# Fitting a nanobody to a Micrococcales SH3 domain-containing protein

A tryptophan, with its broad, flat indole ring, sits on a strand near a run of three histidines in the target, an SH3 domain-containing protein from Micrococcales. The binder that faces it is a nanobody. All structures and binding outcomes here come from computation, and none has been measured.

Target sequence: MAIEQVPLREQAHSLGPAQYGTPVHQAAEPLPVSAWIHTRTGHHHVVGVAVAWTSKAARIRYTDDHGREGYAWVWANAVTRR

Starting nanobody: QVQLQESGGGLVQAGGSLRLSCAASGTTVSKNIMGWYRQAPGKQREWVAGILPSGITKYADFVKGRFTISRDNAKNTVFLQMNSLKPEDTAVYYCNRPQGIFDDNPAPWGKGTQVTVSS

Residues are numbered sequentially along each chain, without an antibody numbering scheme. At the start, the nanobody's I33 (CDR1), W47 (framework), L52 and K58 (both CDR2) surround that tryptophan, target W36. CDR3 forms hydrogen bonds with target A76, V79, T80 and R81, and rests its I101 and F102 against target W53.

Each round makes replacements in the baseline, the best nanobody so far, and is judged against it. Replacements carry forward only when the prediction improves.

## Round 1

What does L52→F + K58→N do in CDR2?

It is predicted to diminish binding sharply. In the baseline, both residues touch target W36 and H43, and the lysine hydrogen-bonds to the H43 backbone. The variant has no reliable pose, so its contacts are unknown. A rigid phenyl ring may fit poorly where leucine sits, but this round cannot separate the two replacements.

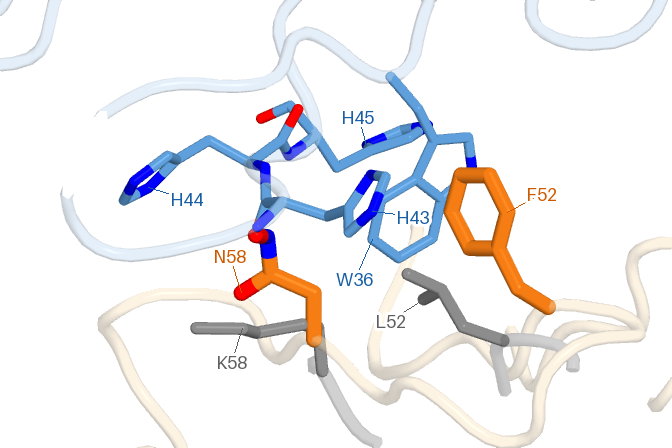
L52→F + K58→N near target W36, H43, H44 and H45, with old side chains gray, new ones orange and target residues blue. Here and below, any dashes link polar atoms that lie close in one sampled model; only those that persist from model to model count as bonds in the text.

## Round 2

How does the CDR3 pair N96→Y + Q99→F fare?

Predicted binding is reduced. Binder N96 hydrogen-bonds to target T80, while Q99 pairs backbone to backbone with target V79. The variant cannot be placed with confidence. Two bulky rings could disturb the close approach that these bonds require.

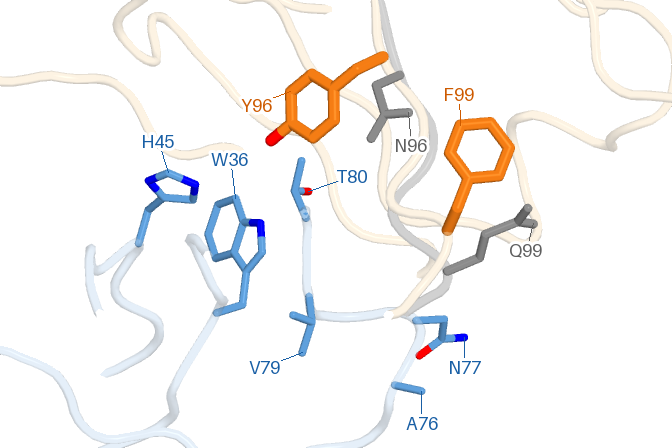
N96→Y + Q99→F, shown with target residues including A76, N77, V79 and T80.

## Round 3

What follows from L52→F + G100→S + D103→F, spanning CDR2 and CDR3?

Predicted binding falls steeply. Besides exchanging the leucine against target W36 and H43, this removes a glycine whose backbone bonds to target A76 and V79. Binder D103 only grazes target R81. No dependable pose emerges, and although L52→F is shared with round 1, suspicion of it remains an inference.

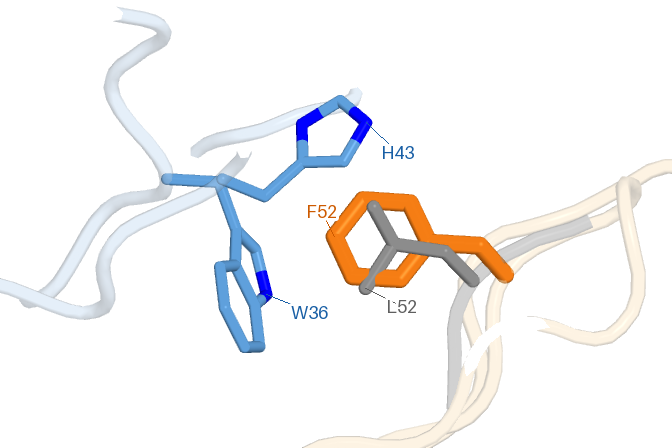
L52→F beside target W36 and H43.

## Round 4

What is the effect of I33→V in CDR1?

Predicted binding is greatly reduced. The isoleucine lies against target W36 and A78, whereas the valine variant finds no convincing placement. Valine keeps the branching and hydrophobicity but is one carbon smaller, which suggests that this pose depends on isoleucine's extra reach.

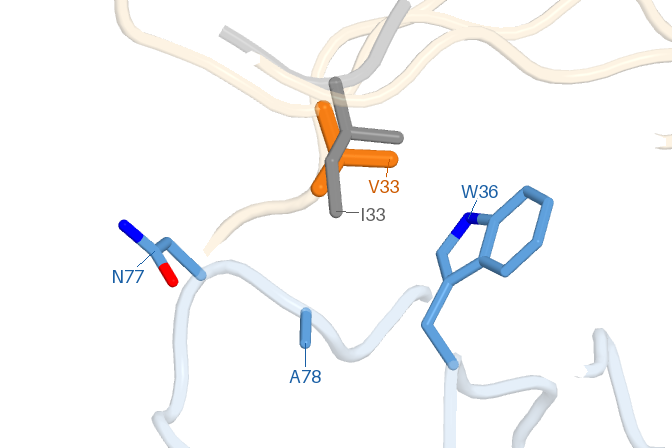
I33→V with target W36, N77 and A78.

## Round 5

How does I33→S + G100→L + D103→K compare with the baseline?

It is predicted to diminish binding greatly. Serine gives up the hydrocarbon that meets target W36 and A78, and leucine restricts a backbone bonded to target A76 and V79. The lysine reverses a charge near target R81. The new contacts are uncertain, though round 4 suggests that shortening binder position 33 could be enough to explain the loss.

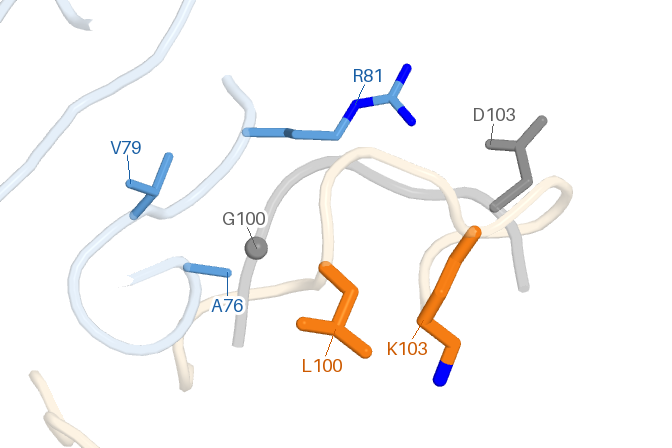
G100→L + D103→K near target A76, V79 and R81.

## Round 6

What happens with K58→N + Q99→R?

The pair is predicted to boost binding and becomes the baseline. Binder N58 touches target W36 and H45, giving up the lysine's contacts with H43. Binder R99 lies along target R81 despite their like charges, and its backbone pairs with R81 instead of V79.

The whole pose shifts. Binder I33 gains target N77, V79 and T80, binder I33 and W47 leave target W36, and binder L52 leaves target H43. The new seating may explain the gain, but neither replacement can take the credit alone.

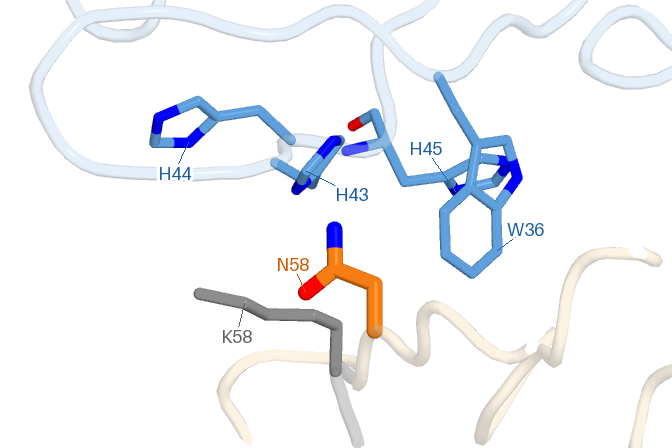
K58→N beside target W36, H43, H44 and H45.

## Round 7

Where does I56→V + N58→Q + G100→A lead?

Predicted binding is reduced. In CDR2, valine keeps the contacts with target W36 and H43, while glutamine adds target H44 and a bond to the H43 backbone. Alanine, like glycine, hardly meets the target. Binder I101 gains a backbone bond to target V79, but I33 loses target N77 and V79, and L52 loses target A78. Those losses may outweigh the additions.

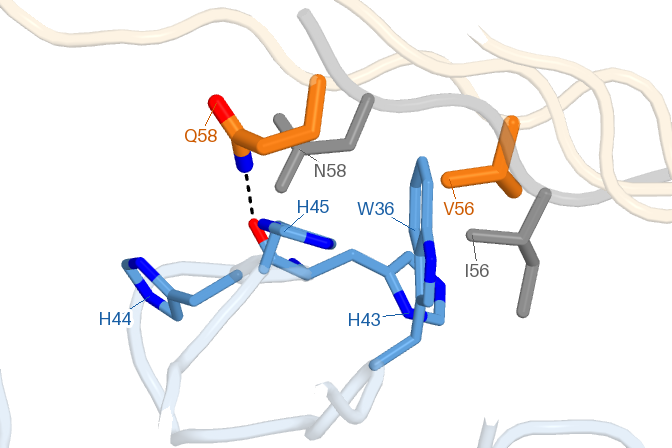
I56→V + N58→Q with target W36, H43, H44 and H45.

## Round 8

What does T57→L + I101→Y bring?

It is predicted to diminish binding sharply. Binder T57, in CDR2, only brushes target W36, but I101 now sits among target L31, A76 and V79. The variant's pose is unresolved. Tyrosine's hydroxyl could be costly to bury in that nonpolar patch, although the leucine may also contribute.

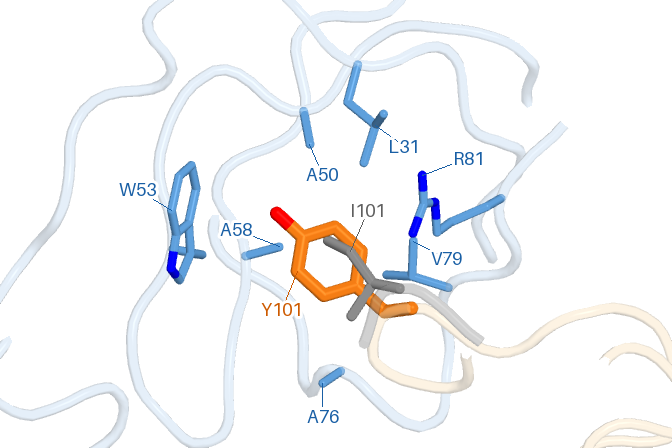
I101→Y among target residues including L31, W53, A76 and V79.

## Round 9

How does I101→V fare on its own?

Predicted binding drops far below the baseline. Isoleucine reaches target L31, A76 and V79, and with valine no trustworthy pose remains. Since both side chains are nonpolar and branched, the likely problem is too little volume to fill this patch.

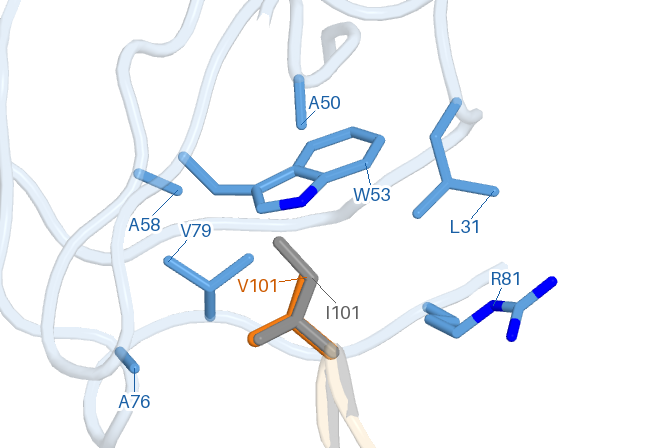
I101→V among target residues including L31, W53, A76 and V79.

## Round 10

What comes of G50→V + L52→T in CDR2?

Predicted binding is greatly reduced. Binder G50 lies at the margin of target W36, and L52 covers target W36 and A78. The variant has no well-defined placement. Valine may crowd the indole, or the shorter, more polar threonine may cover it less well.

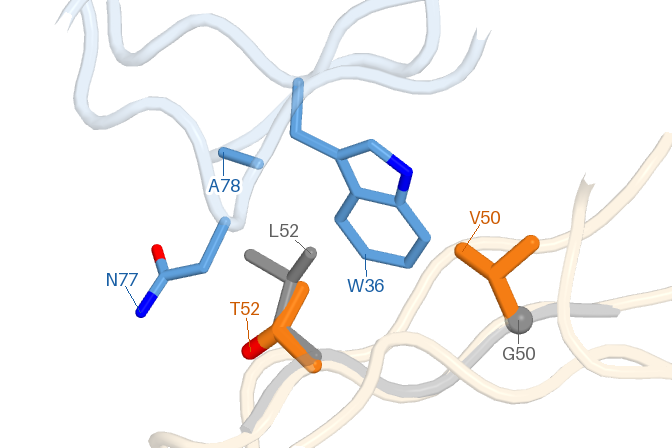
G50→V + L52→T laid onto the baseline pose, near target W36, N77 and A78.

## Round 11

What is the result of G50→Y + D103→S?

The pair is predicted to diminish binding greatly. The original residues make only glancing contact, glycine with target W36 and aspartate with target R81, and the variant cannot be positioned reliably. Lost contacts therefore explain little. As in round 10, there may be no room for a larger residue at binder position 50.

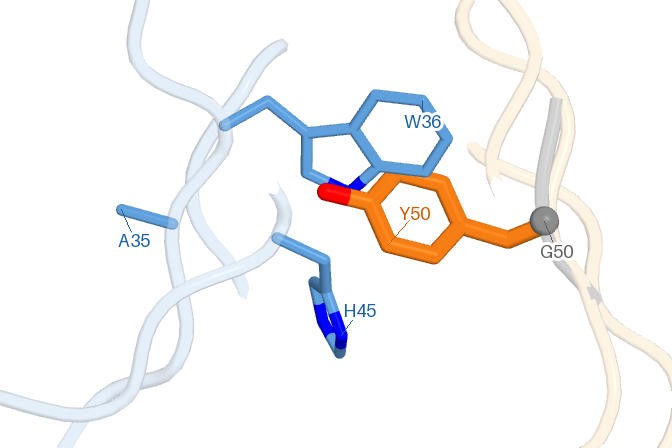
G50→Y laid onto the baseline pose, beside target A35, W36 and H45.

## Round 12

What does G100→K do in CDR3?

Predicted binding is improved, and the lysine joins the baseline. Like the glycine, it only skims target V79, T80 and R81, so direct contact does not explain the gain. Elsewhere, binder N58 gains a hydrogen bond to the backbone of target H45, and binder I101 pairs its backbone with target V79. Binder I33 loses target N77 and V79, and L52 loses target A78. The lysine may act by changing how the loop settles.

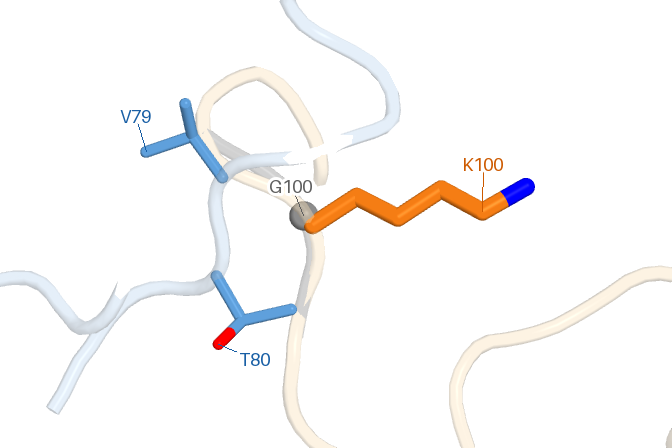
G100→K near target V79 and T80.

## Round 13

How does the nanobody respond to P98→E in CDR3?

Predicted binding is sharply reduced. Glutamate touches target T80 just as proline does, but both hydrogen bonds gained in round 12 disappear, along with the packing of binder N58 against target H45. A new salt bridge from binder D104 to target R81 and contact between binder I56 and target W36 do not compensate. Proline's ring may help hold this loop in shape.

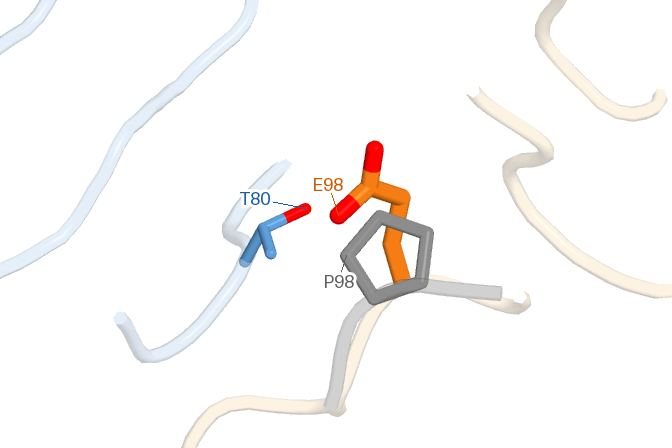
P98→E beside target T80.

## Round 14

What follows from N58→S + P98→K + F102→H?

The set is predicted to diminish binding steeply. Binder N58 bonds to the backbones of target H43 and H45, P98 meets target T80, and F102 leans on target W53 and A76. No credible pose is found. Serine's shorter reach, the loss of proline's rigidity and histidine's polarity are all possible causes.

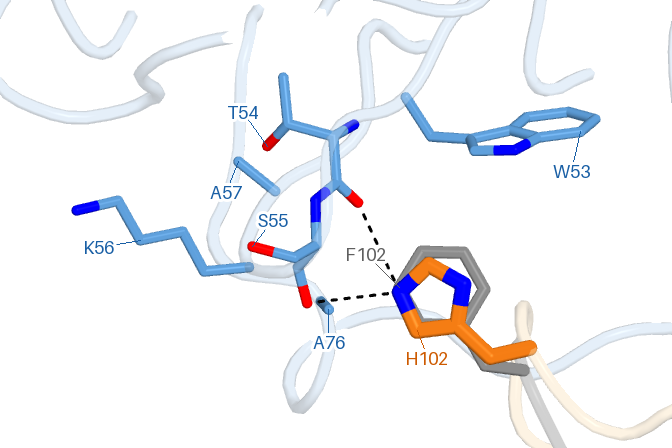
F102→H with target residues including W53, T54, S55 and A76.

## Round 15

How does L52→N + N58→F + K100→L fare?

Predicted binding is much reduced. The set puts a polar amide where leucine covers target W36, and a ring where asparagine bonds to the backbones of target H43 and H45. It also removes the lysine favored in round 12. With the variant's placement uncertain, any of these could be responsible.

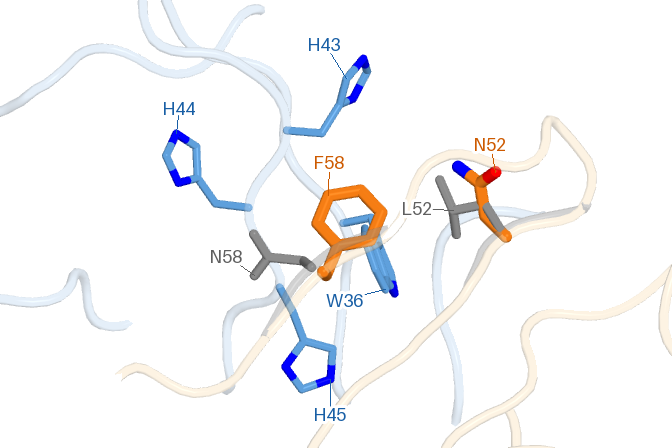
L52→N + N58→F laid onto the baseline pose, with target W36, H43, H44 and H45.

## Round 16

What happens with P98→E + D103→E?

Predicted binding is reduced, though less severely than with P98→E alone. Binder E98 still meets target T80, and E103 turns a marginal contact with target R81 into a backbone hydrogen bond, which may soften the loss. Binder I33 and I56 gain packing, but N58 again loses target H45, and I101 loses target L31.

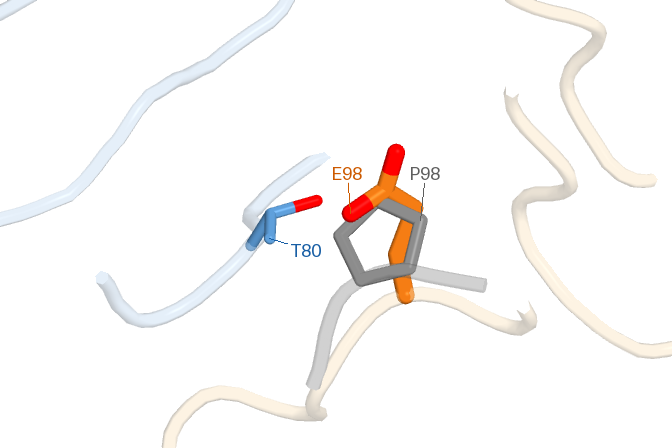
P98→E next to target T80.

## Round 17

What is the effect of P98→E + I101→F + D103→E?

The set is predicted to boost binding, and all three replacements enter the baseline. Where isoleucine touches target L31, A76 and V79, phenylalanine spreads across target V33, A50, W53, A58, A76, V79 and R81. Its backbone hydrogen bond moves from target V79 to R81. Binder F102 adds target S55, E98 keeps target T80, E103 only grazes target R81, and N58 loses target H45.

Only I101→F distinguishes this variant from that of round 16, so it earns the credit in this setting. Its ring probably fills the largely hydrophobic pocket better than isoleucine or valine, without tyrosine's hydroxyl.

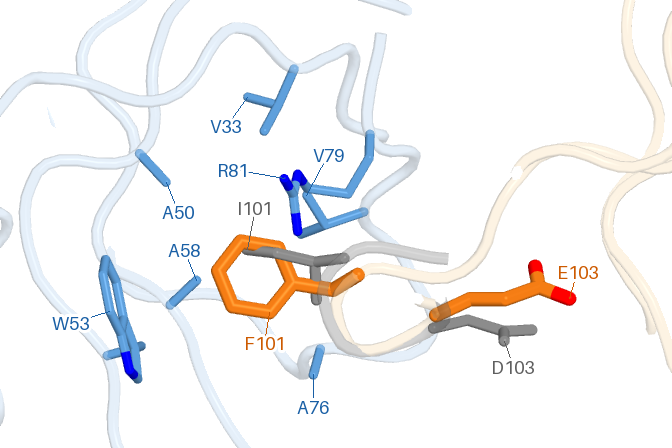
I101→F + D103→E with target V33, A50, W53, A58, A76, V79 and R81.

## Round 18

Where does N58→M in CDR2 lead?

Predicted binding is greatly reduced. Methionine touches target W36, H43, H44 and H45, and binder I33 regains target W36, but asparagine's hydrogen bond to the H43 backbone is gone. Broader packing seems a poor exchange for a polar partner here. That bond cannot guarantee a gain, however, since glutamine also makes it in round 7.

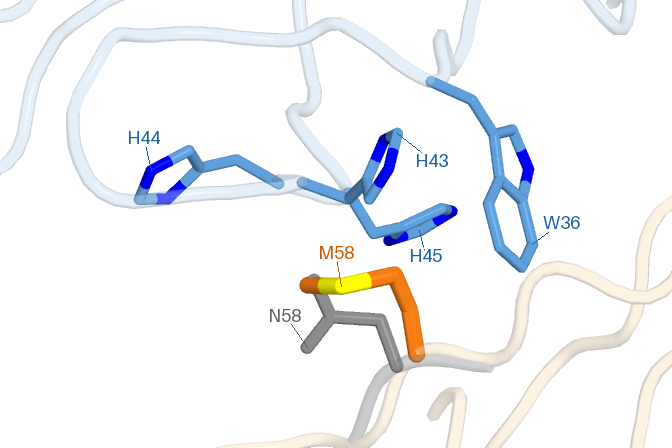
N58→M beside target W36, H43, H44 and H45.

## Round 19

What does G50→T + L52→I + F102→M bring?

It is predicted to diminish binding sharply. The first two replacements introduce branching close to the backbone beside target W36, and the third removes a ring from target W53, S55 and A76. The variant yields no reliable pose, so crowding cannot be told apart from lost aromatic packing.

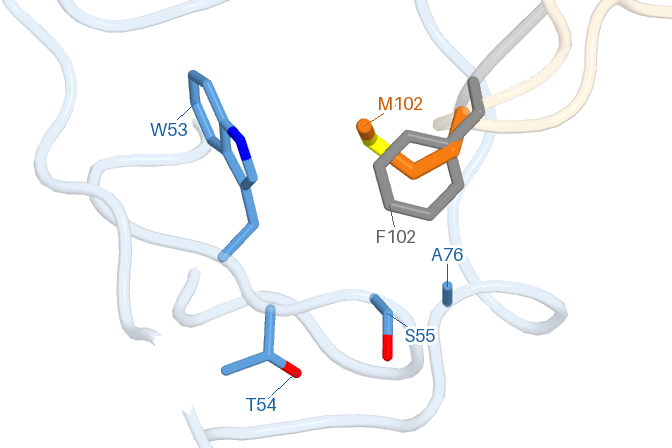
F102→M near target W53, T54, S55 and A76.

## The resulting design

The best design is that of round 17, carrying K58→N + P98→E + Q99→R + G100→K + I101→F + D103→E. Its predicted binding is greatly improved over the start, and its interface is modelled with confidence.

Final nanobody: QVQLQESGGGLVQAGGSLRLSCAASGTTVSKNIMGWYRQAPGKQREWVAGILPSGITNYADFVKGRFTISRDNAKNTVFLQMNSLKPEDTAVYYCNRERKFFEDNPAPWGKGTQVTVSS

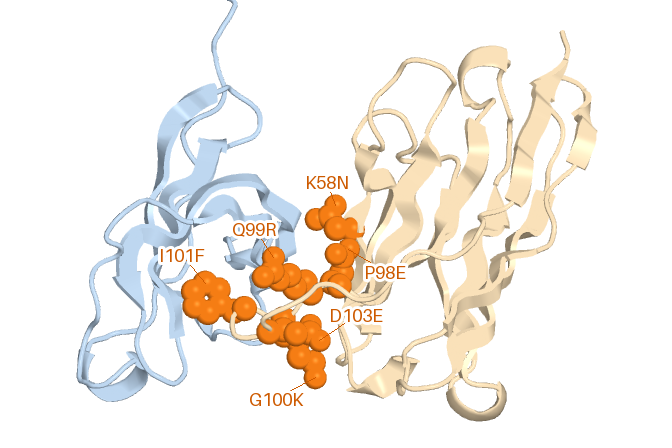
The whole final complex, with the target pale blue, the nanobody pale orange and side chains that differ from the start as orange spheres.

## What this target wants from a binder

The predictions favor phenylalanine at binder position 101, filling the pocket lined by target V33, A50, W53, A58, A76 and V79. Binder F102 lies against target W53 beside it, while the backbones of binder R99 and F101 bond to target R81. Lysine is favored at binder position 100, apparently for indirect reasons.

Around target W36, the favored arrangement has hydrophobic L52 and I56, a small G50 and a polar N58 that bonds to the target backbone. Binder I33 supplies nonpolar contact with target A78. The preferences at binder positions 50, 52, 56, 99 and 102 are less certain, because these change only alongside others.

The predictions argue against shortening binder I33 or I101, placing methionine at position 58 and, more tentatively, enlarging G50. They also disfavor P98→E alone, even though the final design carries it. Added bulk is favored where it fills the nonpolar pocket, and disfavored where it displaces a hydrogen bond to the target's histidine strand.